Minibinder mutations against a carrier domain-containing protein from Paracoccaceae

The site on this carrier domain-containing protein posed a mixed chemical problem. Its largely helical surface placed hydrophobic side chains among acidic ones, so a binder had to cover the former without stranding the latter away from water or a polar partner. All structures and binding effects described here were predicted by a model, and none is an experimental result.

Target sequence: MNVRPAVIAALDKTSGLLDRPSLASLALSGGDFDLSELDIDSLATYEIIMQLEDEFGIDLPPASIASTTTLCDLVDVVARAVQAKP

Starting binder sequence: SEIQEFSVVVDGVELLLRATYDKEKGVFKNPQLFPFDFKKGSPRELIDDDSQKQLFERQLKKAILQSMKKNGVPDEVIVSFFDNLDIDELMKNN

Co-folded model of the target and the binder:
């Protein structure tokens, strides 16, 4: 299962990622960037977590998300959580 | 302190989230969840197994967040609510 599109969609919904030309290009081309570029606050973090948990039926503890630095780090955390699902 | 109420709909079930707003601390306390129709009993009585409970709880959290935003609750207050939320306790009836 490829979770990257869902992660990009959740980030875009909360931060307008795809409205930022340089970041959108990286996101859509399989590239990477530092999530700090998106100014994601604590409320947006809850929104992203809740969207991904609902879409995939998984638990995403906030601590596991707080440790991510880049888009690819976040995709990996979500992918691992989906793969660990019973 | 003042009581505030939020209408919440999950899977077609209409519920009322009631909580006390502490003006000095800027936080909600003692959240409680009620059926909108007082004749129907607790939300926990609507859920028969653990997988349906988990799905309901995920949808409930999303619906609460959306209702608070629609009602103009400041972002910091919403974050504090979820930081302190015990979803199992909220699902219990008095």
């Amino acid at each position: 299962m490829n979770v990257r599109p869902a992660v990009i969609a959740a980030l875009d919904k909360t931060s307008g990622l795809l409205d930022r030309p340089s970041l959108a290009s990286l996101a859509l081309s399989g590239g990477d960037f530092d999530l700090s570029e998106l100014d994601i606050d604590s409320l947006a973090t809850y929104e992203i977590i809740m969207q991904l948990e609902d879409e995939f039926g998984i638990d995403l503890p906030p601590a596991s998300i707080a440790s991510t630095t880049t888009l690819c780090d976040l995709v990996d955390v979500v992918a691992r959580a989906v793969q660990a699902k019973p | 302190s003042e009581i505030q109420e939020f209408s919440v709909v999950v899977d077609g079930v209409e519920l009322l989230l009631r909580a006390t707003y502490d003006k000095e601390k800027g936080v909600f306390k003692n959240p409680q969840l009620f059926p909108f129709d007082f004749k129907k009993g607790s939300p926990r009585e609507l859920i028969d197994d653990d997988s349906q409970k988990q799905l309901f709880e995920r949808q409930l959290k999303k619906a609460i967040l959306q209702s608070m935003k629609k009602n103009g609750v400041p972002d910091e207050v919403i974050v504090s609510f979820f930081d302190n939320l015990d979803i199992d306790e909220l699902m219990k009836n008095n």

The 94-residue binder met the target with two helices. Helix 1 ran across target L43, E47, M50, E53, D54 and G57, while helix 2 lay against target S42, L43, Y46 and M50. Each mutant was compared with the parent sequence, meaning the best design up to that point. All mutations were in the binder.

1. V79P, F82M and D83Y, all in helix 2, had a strongly negative predicted effect. In the parent, V79 rested on target S42 and L43, F82 covered target Y46 and M50, and D83 hydrogen-bonded to that tyrosine. The mutant had no reliable pose. Proline can disrupt a helix, but the three mutations could not be judged separately.

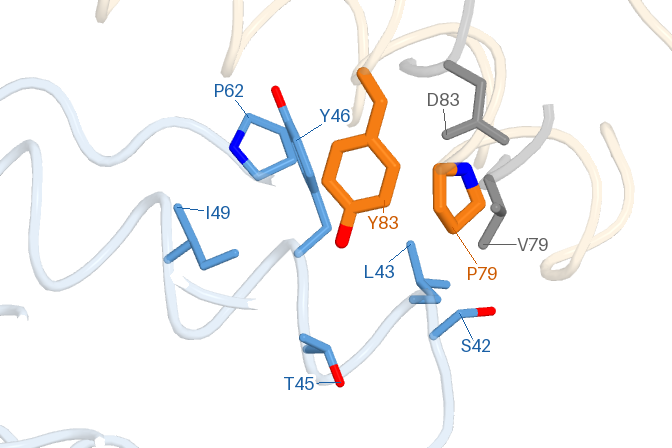
V79P and D83Y near target S42, L43 and Y46, with old side chains in gray, new ones in orange and target residues in blue. Each close-up shows one of several predicted models, with close polar atoms joined by dashes; the description keeps to bonds found in a majority of the models.

2. R58H, in helix 1, was predicted to bind worse. The arginine had packed against target E53 and G57. Histidine kept the E53 contact and hydrogen-bonded to both E53 and the backbone of target I58. These gains did not explain the decline, although giving up a positive charge beside an acidic patch may have contributed.

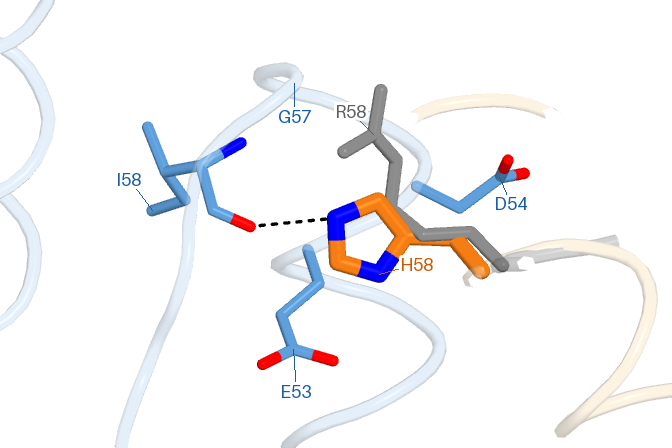
R58H with target E53, D54, G57 and I58.

3. R58N with D75W ranked far lower, and the model could not place the mutant with confidence. Asparagine shortened the side chain facing target E53 and G57. In helix 2, D75 had touched target L43 while sitting close to the like charge of target D41. Tryptophan removed that charge but added considerable bulk, and either mutation could have been responsible.

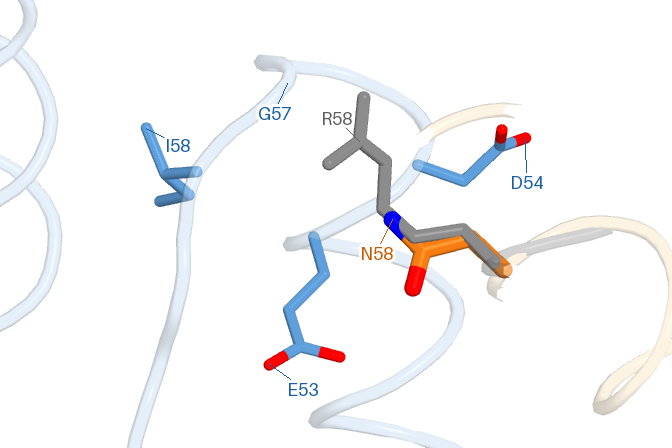
R58N overlaid on the parent's pose, with target E53, D54, G57 and I58.

4. D11G left the ranking essentially unchanged and was not kept. This loop position made no lasting contact with the target as either aspartate or glycine, consistent with a neutral result.

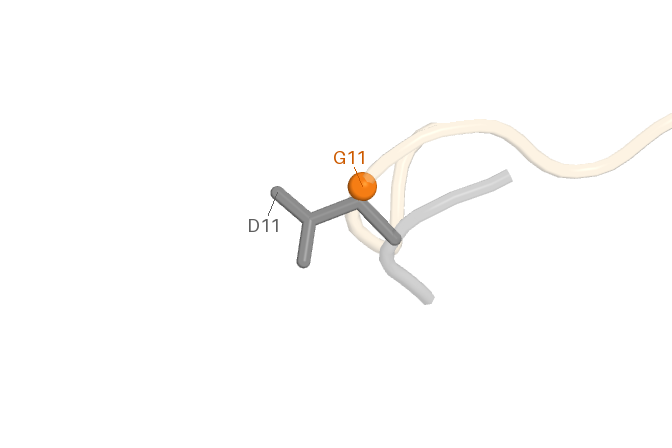
D11G, with no target residue near enough to be shown.

5. With Q59V, K61M and V79I, the binder was much less likely to bind, by the model. Valine could not reproduce the hydrogen bond from Q59 to target D54. Methionine removed the charge of K61, which lay against target M50, and isoleucine enlarged the side chain on target S42 and L43. No dependable pose emerged to show which change mattered.

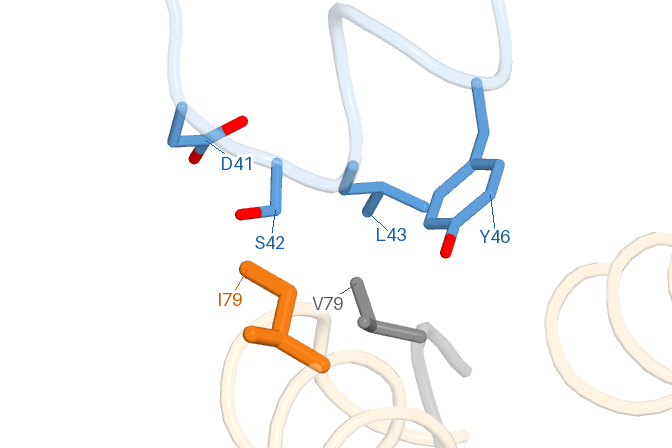
V79I with target D41, S42, L43 and Y46.

6. F82N severely underperformed in silico. The phenylalanine ring had covered target Y46 and M50, an aromatic and a sulfur-containing side chain that both pair well with rings. A small polar amide offered little comparable surface, which probably explained why the binding mode became uncertain.

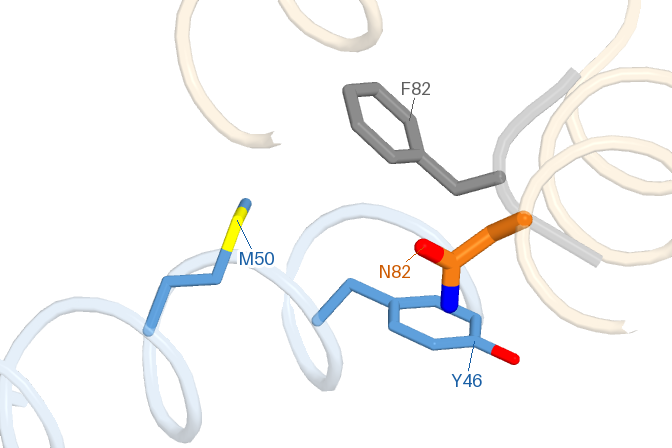
F82N with target Y46 and M50.

7. The combination of E2K, K61R and F82L was predicted to bind far worse, with no trustworthy pose. E2, in strand 1, had no stable target contact. Arginine preserved the charge at position 61 beside target M50, and leucine kept position 82 hydrophobic but removed its ring. This mutant alone could not identify the cause.

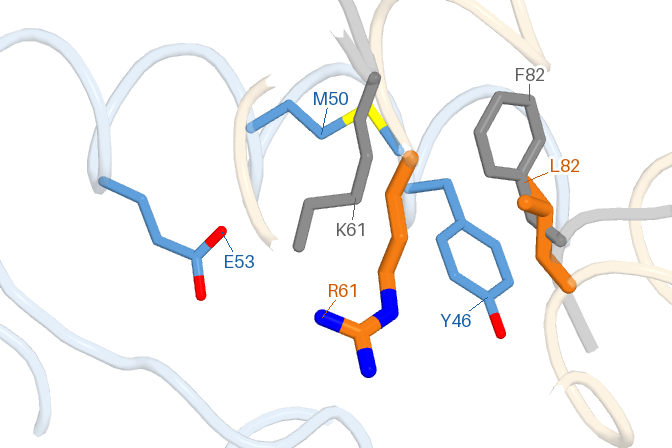
F82L and K61R with target Y46, M50 and E53.

8. For R58N plus K61E, the predicted effect was strongly negative and the pose unresolved. The original side chains had rested on target E53 and G57, and on target M50, respectively. Together the mutations removed two positive charges and added a negative one near target E53, so electrostatic repulsion was a plausible cause.

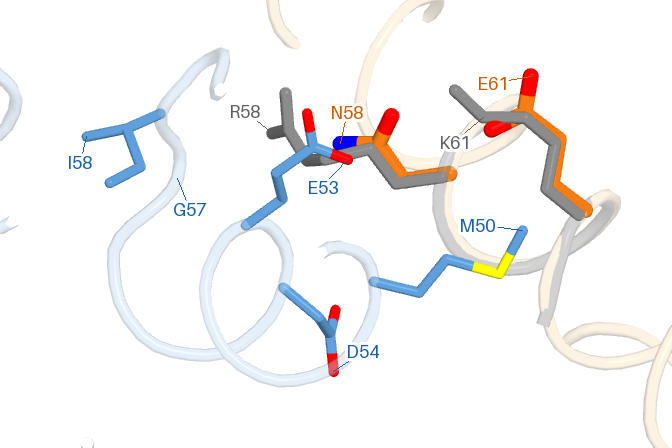
R58N and K61E superimposed on the parent's pose, with target M50, E53, D54, G57 and I58.

9. K61R with D75F ranked far below the parent and could not be positioned reliably. Phenylalanine might have suited target L43 and relieved the like-charge pairing with target D41, but no net benefit appeared. Both aromatic replacements of D75 had come with another mutation, here the bulkier arginine beside target M50, so their own effect remained unknown.

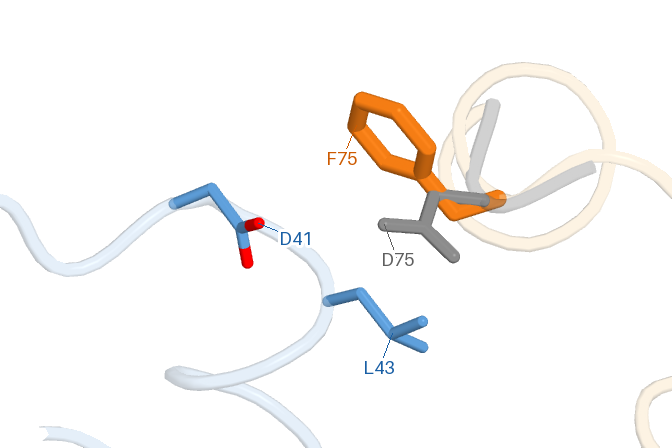
D75F with target D41 and L43.

10. D83E underperformed in silico. Aspartate had packed against target Y46 and hydrogen-bonded to it through both side chain and backbone, whereas glutamate only grazed it. The charge was unchanged, suggesting that the extra methylene spoiled the geometry.

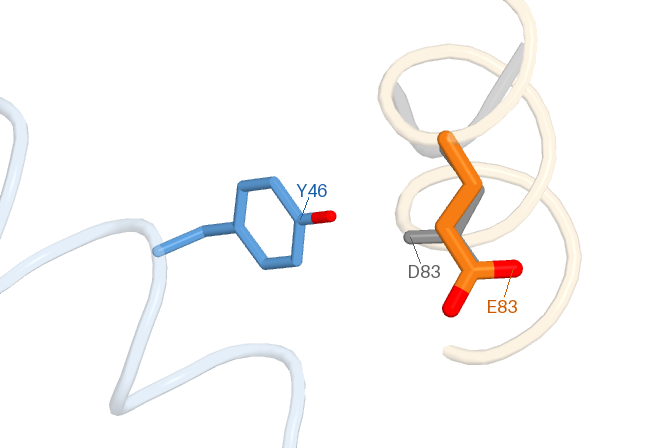
D83E with target Y46.

11. D83S was also predicted to bind worse. Serine retained a hydrogen bond to target Y46 but lost the packing and the backbone interaction. Taken with the glutamate result, this implied that aspartate's size and shape mattered, beyond simply being polar or acidic.

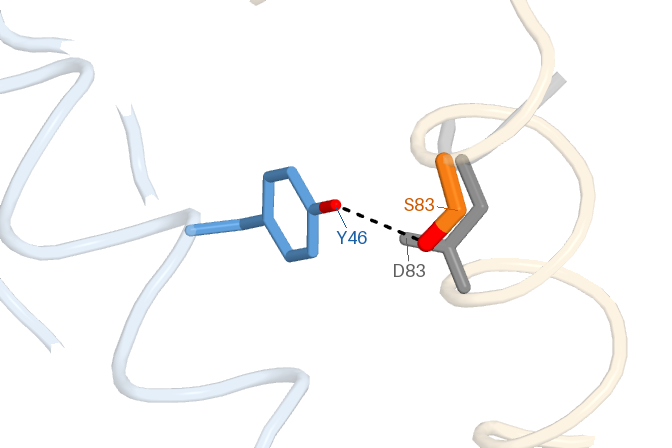
D83S with target Y46.

12. V9E, M68K and F82L together made the binder far less likely to bind, by the model, and left its placement uncertain. Neither V9 in strand 1 nor M68 in helix 1 had a persistent target contact, though charging these hydrophobic positions could have disturbed the fold. F82L again removed the ring from target Y46 and M50.

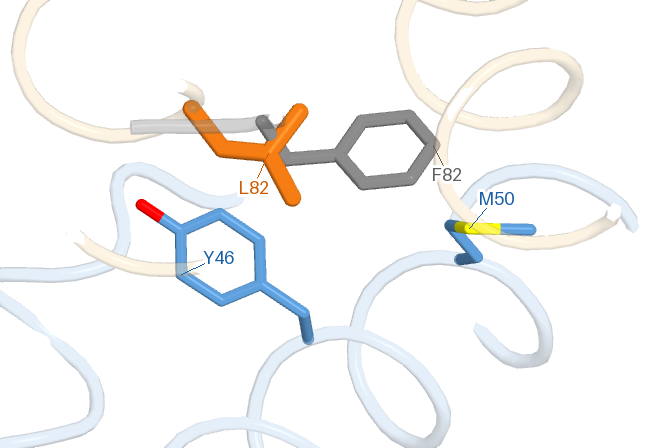
F82L with target Y46 and M50.

13. K62I, in helix 1, had a positive predicted effect and became the parent sequence. Lysine had packed against target M50 and D54 and formed a salt bridge with D54. Isoleucine kept both packing contacts without the bridge. A branched hydrocarbon beside the methionine was apparently worth more than the ion pair, perhaps because a partly buried charge is costly to strip of water.

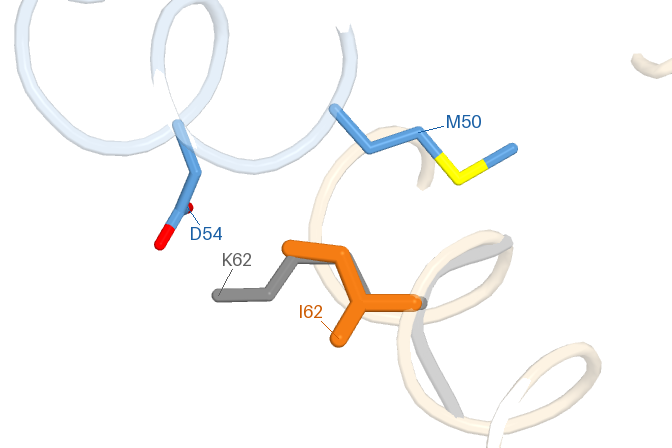
K62I with target M50 and D54.

14. F82L on its own ranked far lower than the new parent, with no convincing pose. Hydrophobicity alone was evidently insufficient against target Y46 and M50, which seemed to need the broad, flat ring. This mutation may also have been enough to account for mutants 7 and 12.

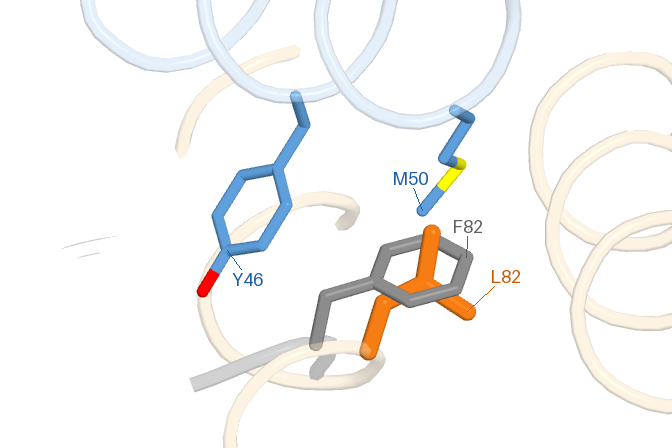
F82L placed on the parent's pose, with target Y46 and M50.

15. E57K, R58H and Q59K, consecutive in helix 1, outperformed the parent in silico and were all carried forward. Binder E57 had no regular target contact, but K57 formed a salt bridge with target D59. Binder Q59 by then scarcely reached target D54, whereas K59 made a salt bridge to it, restoring the pairing lost with K62I. Binder H58 kept arginine's packing on target E53 and G57, added target D54, and hydrogen-bonded to the backbone of target I58 instead of G57. Since R58H alone had ranked lower in an earlier parent, the lysines were the likelier source of the gain, though neither was tested singly.

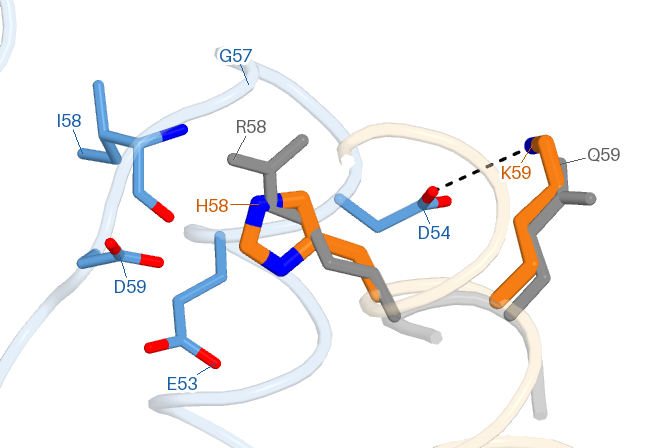
R58H and Q59K with target E53, D54, G57, I58 and D59.

16. F82V was predicted to bind much worse, and the model settled on no clear pose. Valine was smaller still than leucine and is less favorable in helices. As with the other replacements, the likely problem was lost coverage of target Y46 and M50.

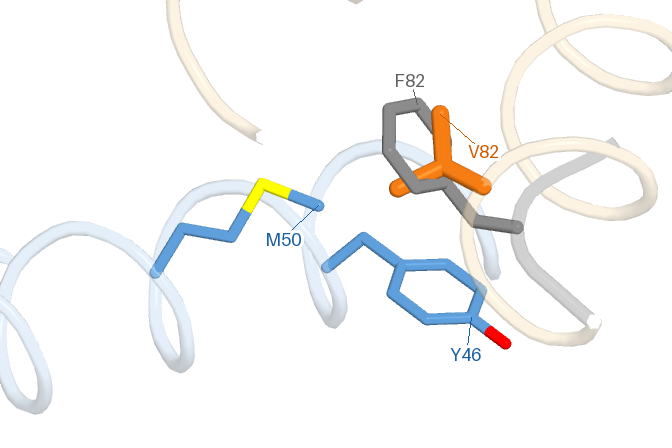
F82V overlaid on the parent's pose, with target Y46 and M50.

17. D11N with L55A ranked higher, and both were kept. Neither the loop position 11 nor position 55 in helix 1 held a steady target contact before or after. Binder H58, however, gained packing on target I58 and hydrogen bonds to target D59 and the backbone of target E53. A small adjustment of helix 1 may have allowed this, but neither mutation could be credited alone.

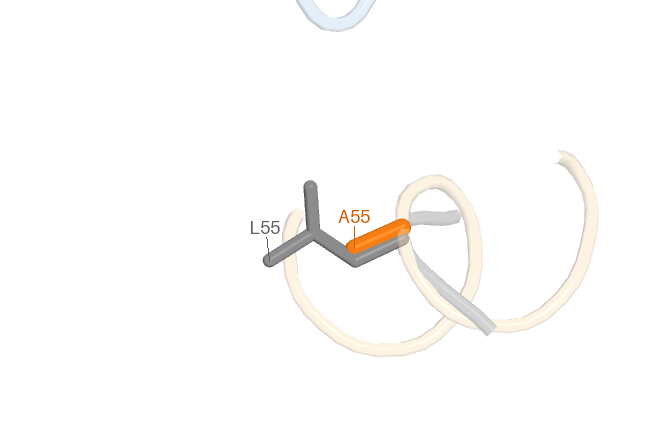
L55A, with no target residue within drawing range.

Mutant 17 was the best design overall, carrying D11N, L55A, E57K, R58H, Q59K and K62I. It ranked far higher than the starting binder and had a confidently predicted interface, in which the unchanged binder K61 also formed a salt bridge with target E53.

Final binder sequence: SEIQEFSVVVNGVELLLRATYDKEKGVFKNPQLFPFDFKKGSPRELIDDDSQKQAFKHKLKIAILQSMKKNGVPDEVIVSFFDNLDIDELMKNN

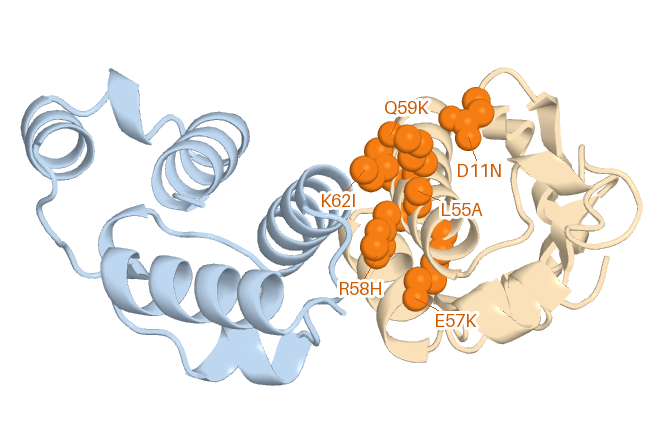
The final complex, with the target in pale blue, the binder in pale orange and side chains that differ from the start as orange spheres.

The predictions favored a hydrophobic center bordered by positive charge. Binder position 82 needed phenylalanine against target Y46 and M50, and position 83 did best as aspartate beside Y46. Position 62 preferred isoleucine to lysine next to target M50. Binder L65, I78 and V79 covered target L43 throughout, although none was varied alone. Around this center, the favored design paired binder lysines 57, 59, 61 and 69 with target D59, D54, E53 and E47, respectively. Histidine at binder position 58 reached the target's loop, but was favored only alongside other changes.

The predictions argued most clearly against smaller, non-aromatic residues at binder position 82, and against lengthening or shortening D83. Evidence against proline in helix 2, aromatics at position 75 and reduced positive charge facing target E53 was weaker, because it came mainly from combined mutations.